Biochemist: Which surface does this 77-residue minibinder cover on the flavodoxin-like domain of Cryptococcus neoformans NADPH-dependent diflavin oxidoreductase 1?

The target is PMILYASETGNAQDTAERVARAFRANGRAVTCLPMDQFPISALPHTYLLILLTSTHGRGDPPPAMLPLWTALLRSSLPEDILEDVHFALFGLGDSSYERFCYAGKMLLRRMEQLGATKMGEPAWGDERSPNGIEDAFLPWLQQTL

The starting binder is NEQKEEERRERIDEIIEFIFDLIQDIFDDLEEIYELLEQPDGKSEKTIEKIFKILRYIYAKLVLLKNDFKELISLLN

Structure prediction before any mutation:
Amino acid sequence: PMILYASETGNAQDTAERVARAFRANGRAVTCLPMDQFPISALPHTYLLILLTSTHGRGDPPPAMLPLWTALLRSSLPEDILEDVHFALFGLGDSSYERFCYAGKMLLRRMEQLGATKMGEPAWGDERSPNGIEDAFLPWLQQTL
Amino acid sequence: NEQKEEERRERIDEIIEFIFDLIQDIFDDLEEIYELLEQPDGKSEKTIEKIFKILRYIYAKLVLLKNDFKELISLLN
């Protein structure tokens, strides 16, 4: 599995590294990288993908997400280019903002438009929840393992 | 069968909701551009770069919107 993360403040990195540790504790080898350090040409051949991304301010993607995001938005892409890709997604956000977890939600939508298959349901971590993002993260992690 | 038709109808409703949300978000982005241009520093390089960033977000939403319409048409056929 490939774990890709993006955040401005490092919160998606911290969370992605927890996912990696959980996989390794279960005897599964995993690679964990920032999204902008992943060769985009490898994406259609990455059959097990785990995506963690935060949402910047007004619903913006974090900078590390932008190269991948820009590539996925090219209008010339075959609509089935990601047909062999299975992915799980966890978005980090703050529900006090109108565009809660928007970067993750748009990424989810585009992945599906290009033929990728969800592994379980995406989850949306909320800084405003009683236990912060943990309320959504822990059940999502258990589902994803 | 009836369950497949129900799932199809639910997907149609979901896509229509996505379409309306995307359209509203594009209008919000356009409004932000107009507000930036009306500020005293509206022609500064910094403000112009921010406007181009917003235009890229509008483009992204237009890509998503176009593909949502394609899926909707497919489900209606």

Structural biologist: Its two helices cover a hydrophobic patch formed by the target's Trp69, Leu73 and Met106, bordered by Arg58, Arg99, Arg109 and Arg110. Every structure and binding effect here is computed, not measured.

Biochemist: The binder's Asp25 forms a salt bridge with target Arg99. What's the binding outcome of D25M?

Structural biologist: A predicted improvement, making this the running best. Met25 lies against target Arg99 and Tyr102, and that nonpolar contact probably outweighs the salt bridges lost here and at binder Asp29.

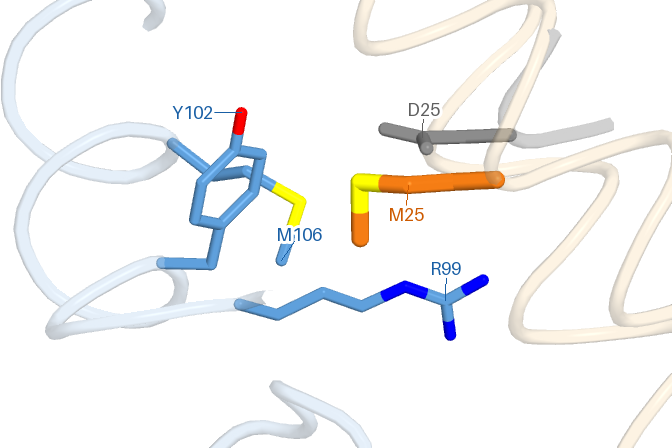
D25M, with the old side chain gray, the new one orange, and target Arg99, Tyr102 and Met106 blue. These views use one predicted model apiece and draw its polar contacts as dashes; a bond that most other predictions lack is treated as absent in the text.

Biochemist: Binder Asp29 now only grazes target Arg99. How does D29R affect recognition?

Structural biologist: Predicted recognition suffers badly, and no reliable binding arrangement emerges. The target's nearby arginines may repel the added positive charge.

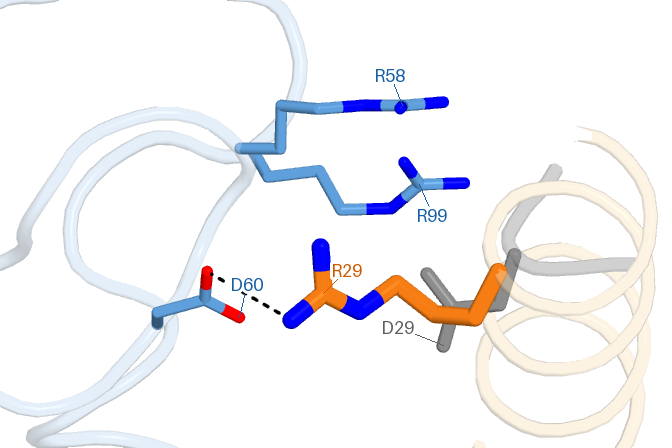
D29R beside target Arg58, Asp60 and Arg99.

Biochemist: Binder Ile15 just brushes target Arg109. Is I15M a good or bad idea for binding?

Structural biologist: Neither, really. Predicted binding holds steady, so isoleucine stays. Methionine makes the same marginal contact.

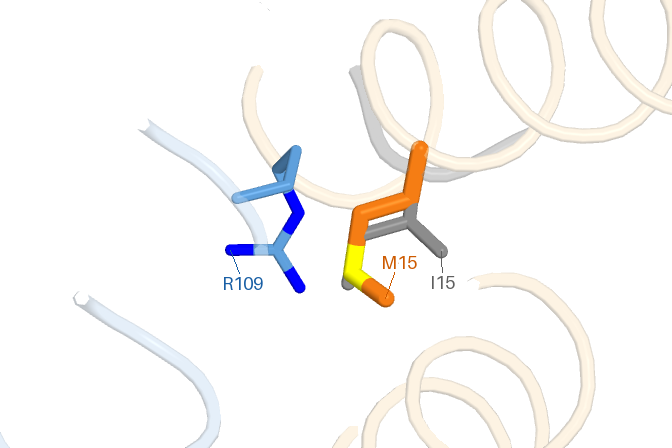
I15M beside target Arg109.

Biochemist: Binder Glu32 forms a salt bridge with target Arg58. Suppose I claim the E32W mutant beats the running best. Do you agree?

Structural biologist: I disagree; it's predicted to bind worse. Tryptophan rests against Arg58, but its bulk may suit this edge poorly.

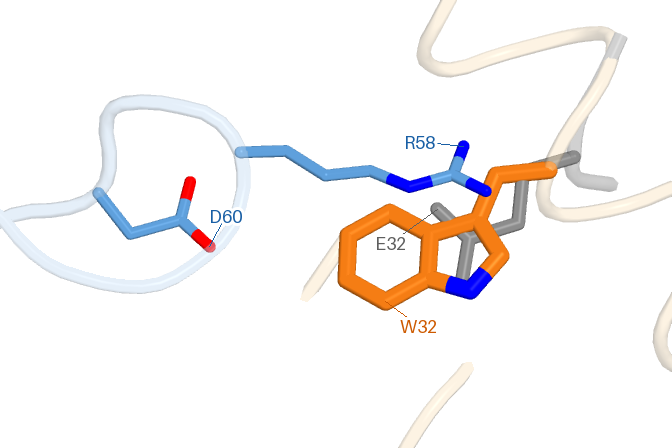
E32W near target Arg58 and Asp60.

Biochemist: Binder Asn67 leans on target Gln113, while Asp68 hydrogen-bonds to that glutamine and pairs with target Arg109. What comes of N67R/D68Q?

Structural biologist: A large predicted reduction in binding, with no dependable placement. Losing an acid and adding a base near target arginines could both hurt, but their effects can't be separated.

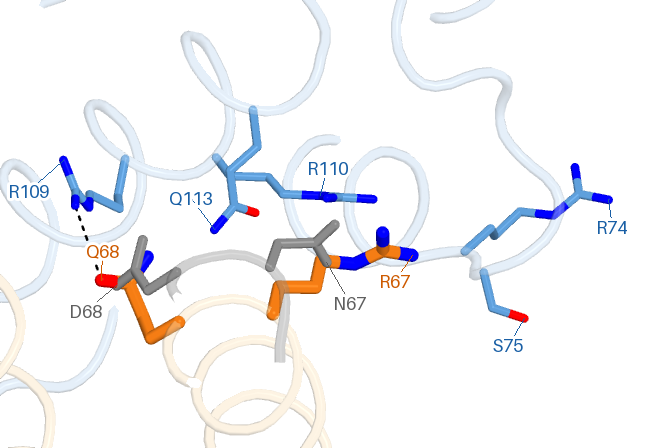
N67R/D68Q with target Arg109, Arg110 and Gln113.

Biochemist: Back at binder Ile15, on the fringe of target Arg109, can you help me understand the effect of I15Q?

Structural biologist: Recognition suffers in the prediction. Glutamine still skims Arg109, so that contact explains little. Since methionine is tolerated, a hydrophobic residue here may support the binder's own fold.

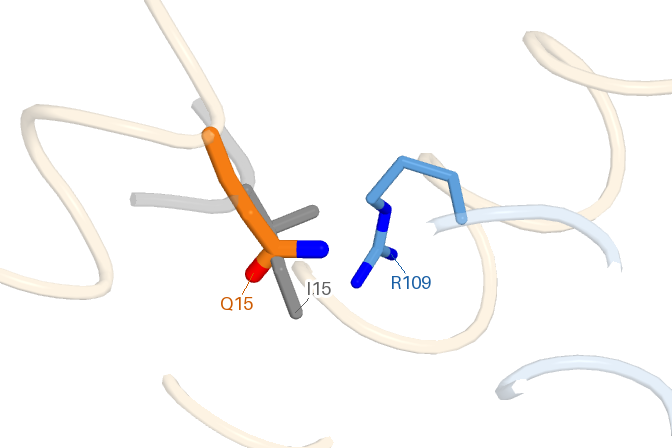
I15Q beside target Arg109.

Biochemist: Binder Arg11 pairs with target Glu112 near Arg109, Asp21 hydrogen-bonds to target Tyr102, Asp29 grazes target Arg99, and Glu32 pairs with target Arg58. R11Q/D21E/D29Y/E32R: good idea or bad?

Structural biologist: Bad; predicted binding drops sharply, and the binder has no convincing position. Putting arginine opposite Arg58 is one suspect among the four mutations.

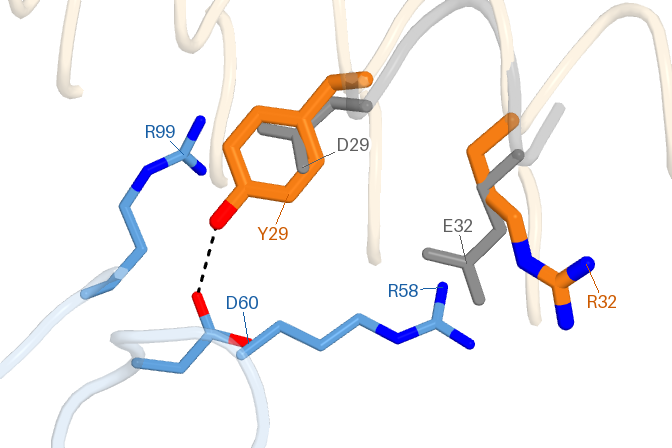
D29Y/E32R near target Arg58, Asp60 and Arg99.

Biochemist: E32L replaces the binder's acid facing target Arg58 with leucine. I claim it binds better. Agree or disagree?

Structural biologist: Disagree; it's predicted to be about equal, so glutamate stays. Leucine scarcely reaches Arg58, which suggests the salt bridge is dispensable.

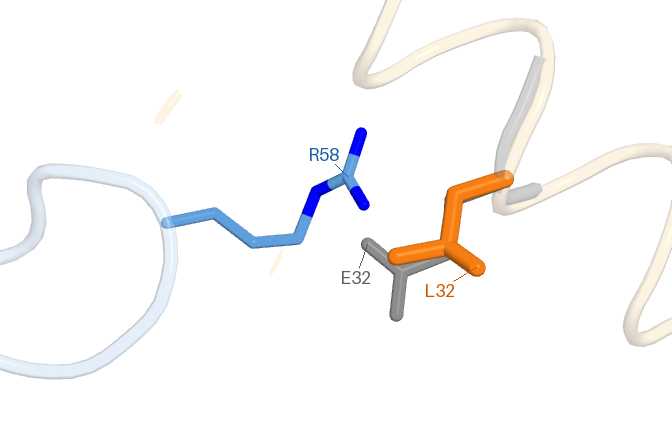
E32L beside target Arg58.

Biochemist: What's the outcome of N67G, which removes the binder side chain resting on target Gln113?

Structural biologist: An improvement in predicted binding, and the new running best. Glycine hardly contacts Gln113, so the contacts don't explain the gain. Perhaps it relieves crowding.

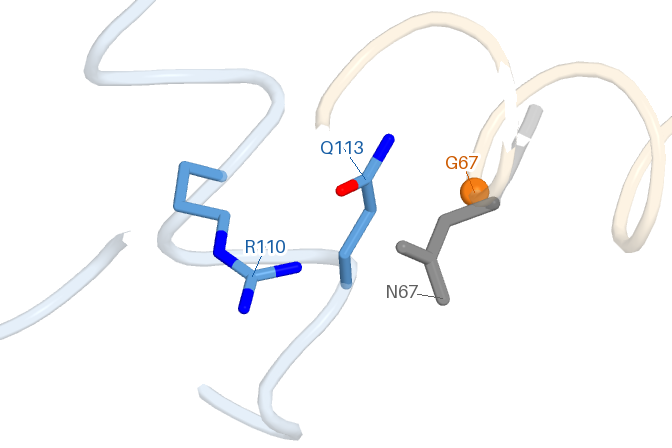
N67G near target Arg110 and Gln113.

Biochemist: Binder Leu64 nestles among target Trp69, Met106 and Arg110, with a backbone hydrogen bond to Gln113. What does L64F do to recognition?

Structural biologist: It suffers greatly in the prediction, which yields no trustworthy complex. The pocket probably fits leucine too closely to accept a rigid aromatic ring.

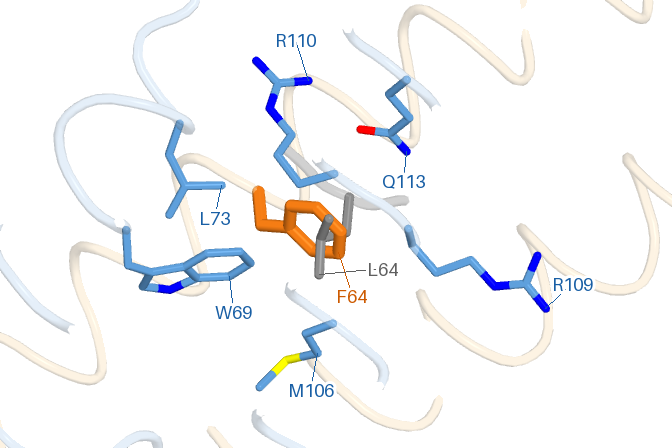
L64F among target Trp69, Leu73, Met106, Arg109, Arg110 and Gln113.

Biochemist: Binder Asp21 touches and hydrogen-bonds to target Tyr102, while Arg56 has no lasting partner. Is D21V/R56F a good idea?

Structural biologist: Yes, predicted affinity rises, and both mutations carry forward. Val21 sits against target Arg99 and Tyr102, and Phe56 covers target Trp69, Thr70 and Leu73. Binder Leu22 also reaches target Met106, and binder Tyr59 hydrogen-bonds to the backbone of Leu73. Broader hydrophobic burial likely helps, though neither mutation can take sole credit.

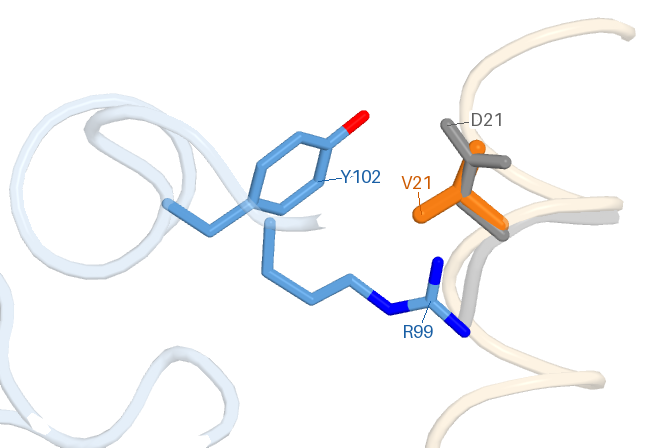
D21V beside target Arg99 and Tyr102.

Biochemist: In the binder, Gln24 brushes target Arg99, Tyr57 rests on target Asp60, and Gly42 and Lys53 make no consistent contact. My claim is that Q24E/G42A/K53L/Y57H beats the running best. Agreed?

Structural biologist: Agreed, it's predicted to bind better and takes over. Glu24 forms a salt bridge with Arg99, despite target Glu98 nearby. His57 keeps the Asp60 contact, Leu53 grazes target Leu66, and Ala42, in the binder's loop, stays clear. The new bridge may contribute, but it isn't tested alone.

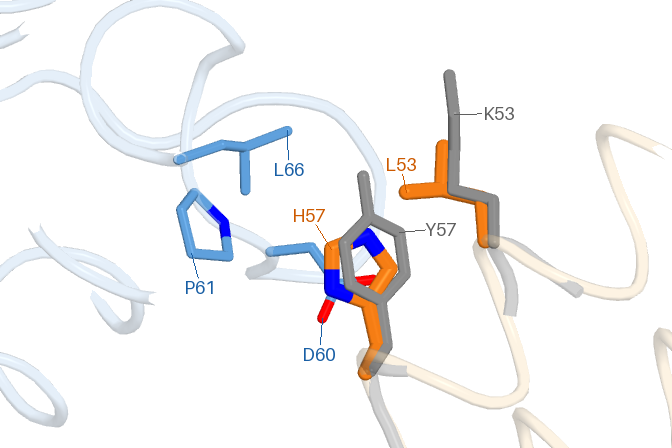
Y57H/K53L near target Asp60, Pro61 and Leu66.

Biochemist: Binder Asp28 pairs with target Arg99 and has a backbone hydrogen bond with Arg58. Binder Asp68 holds target Arg109 and Gln113, Gly67 skims that glutamine, and Phe69 has no regular partner. What's the outcome of D28N/G67N/D68N/F69I?

Structural biologist: A reduction in predicted binding. Asn28 and Asn68 hydrogen-bond to Arg58 and Arg109 respectively, but both salt bridges vanish. Asn67 meets Gln113 again, and Ile69 stays off the target. The lost charges and the reversal of N67G plausibly share the blame.

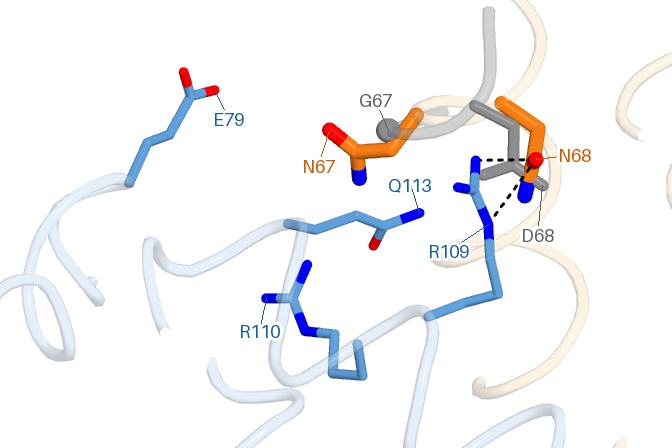
D68N/G67N with target Glu79, Arg109, Arg110 and Gln113.

Biochemist: Binder Glu6 makes no persistent target contact. How does E6I affect recognition?

Structural biologist: Predicted recognition looks essentially the same, probably because isoleucine doesn't engage the target either. It isn't kept.

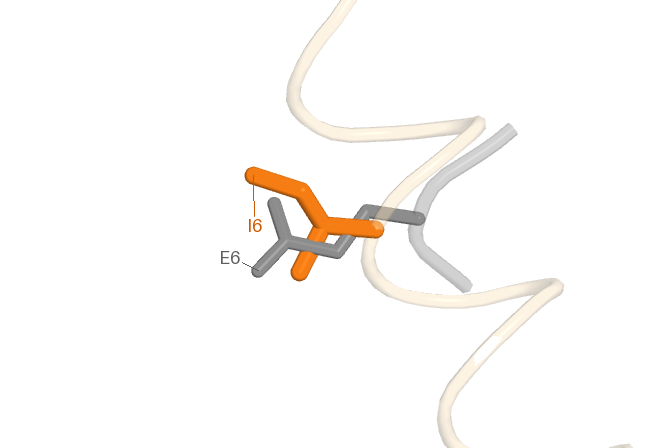
E6I, with no target residue close enough to draw.

Biochemist: By now binder Glu32 only brushes target Arg58, and binder Ile73 lies outside the interface. E32Y/I73K: good or bad?

Structural biologist: Neither; modelled binding holds steady, and the running best stands. Tyr32 lies against Arg58, and Lys73 finds no partner. Binder Val21 loses touch with target Arg99, perhaps offsetting any gain.

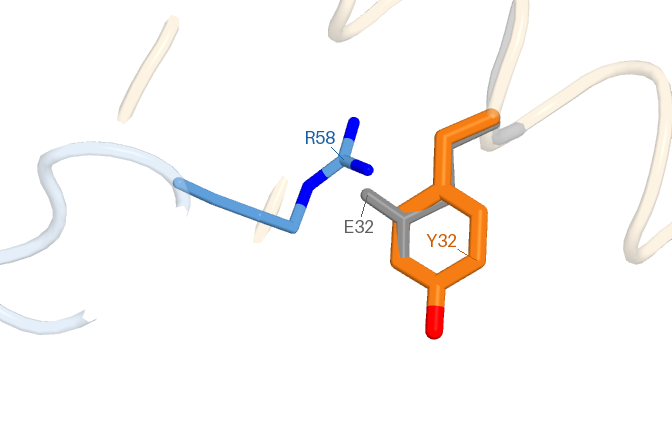
E32Y beside target Arg58.

Biochemist: Binder Ala60 sits against target Trp69 and Leu73, Glu24 pairs with target Arg99, and Ile15 and Glu32 graze target Arg109 and Arg58. I claim I15T/E24R/E32V/A60L is the better binder. Agree?

Structural biologist: Disagree; it's predicted to bind far worse. Thr15 gains a hydrogen bond to Arg109 and Val32 stays marginal, but Arg24 loses the salt bridge and Leu60 loses Trp69. Binder Phe18, Val21 and Leu22 also shed contacts. Charge reversal and a wedging leucine are plausible causes, though neither is isolated.

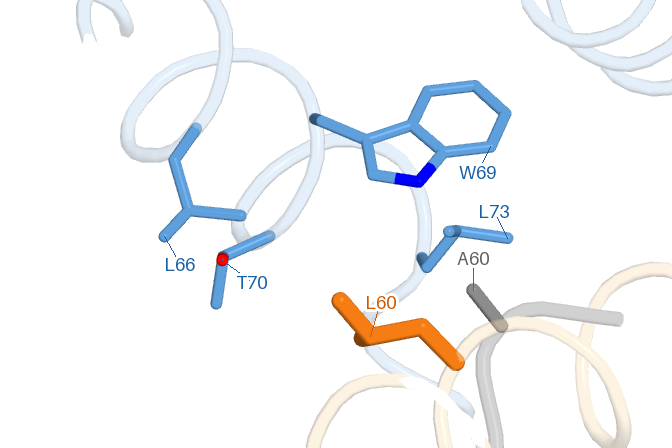
A60L among target Leu66, Trp69, Thr70 and Leu73.

Biochemist: With binder Glu32 still at the edge of target Arg58, what's the outcome of E32Y alone?

Structural biologist: No meaningful predicted shift, so it isn't adopted. Tyrosine again meets Arg58 while binder Val21 leaves target Arg99, apparently an even trade.

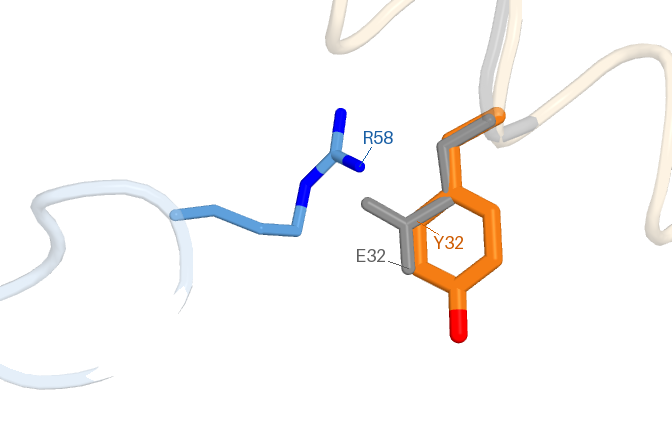
The single mutation E32Y with target Arg58.

Biochemist: Which design is best overall?

Structural biologist: The one carrying D21V/Q24E/D25M/G42A/K53L/R56F/Y57H/N67G. It's predicted to bind far better than the start, with a confidently modelled interface.

Its sequence is NEQKEEERRERIDEIIEFIFVLIEMIFDDLEEIYELLEQPDAKSEKTIEKIFLILFHIYAKLVLLKGDFKELISLLN

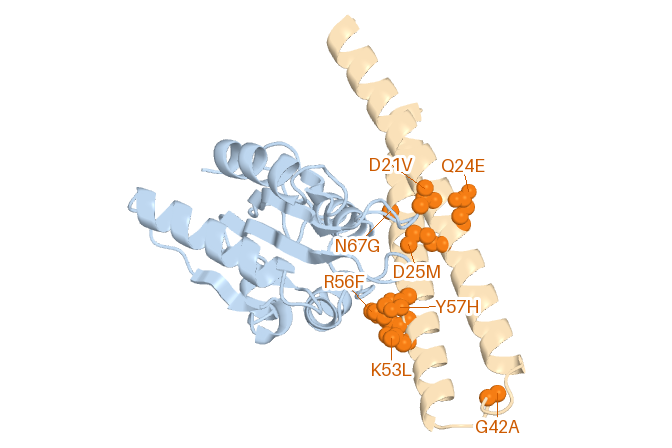
The final complex, with the target pale blue, the binder pale orange, and side chains that differ from the start as orange spheres.

Biochemist: So what does this target want from a binder?

Structural biologist: The predictions favor a hydrophobic centre edged with acids. On the binder's first helix, Phe18, Val21, Leu22 and Met25 cover the area around target Tyr102 and Met106. On the second, Phe56, Ala60, Val63 and Leu64 cover target Trp69 and Leu73. Binder Glu24 and Asp28 pair with target Arg99, and binder Asp68 and Glu71 with target Arg109.

Not every salt bridge is needed: the predictions prefer methionine at binder position 25, and position 32 tolerates leucine or tyrosine, though not tryptophan. They also favor glycine at 67 and a hydrophobic residue at 15. They disfavor phenylalanine at 64 and arginine at 29. Less certainly, because those mutations come in groups, they argue against enlarging Ala60 or removing the acids at 24, 28 and 68.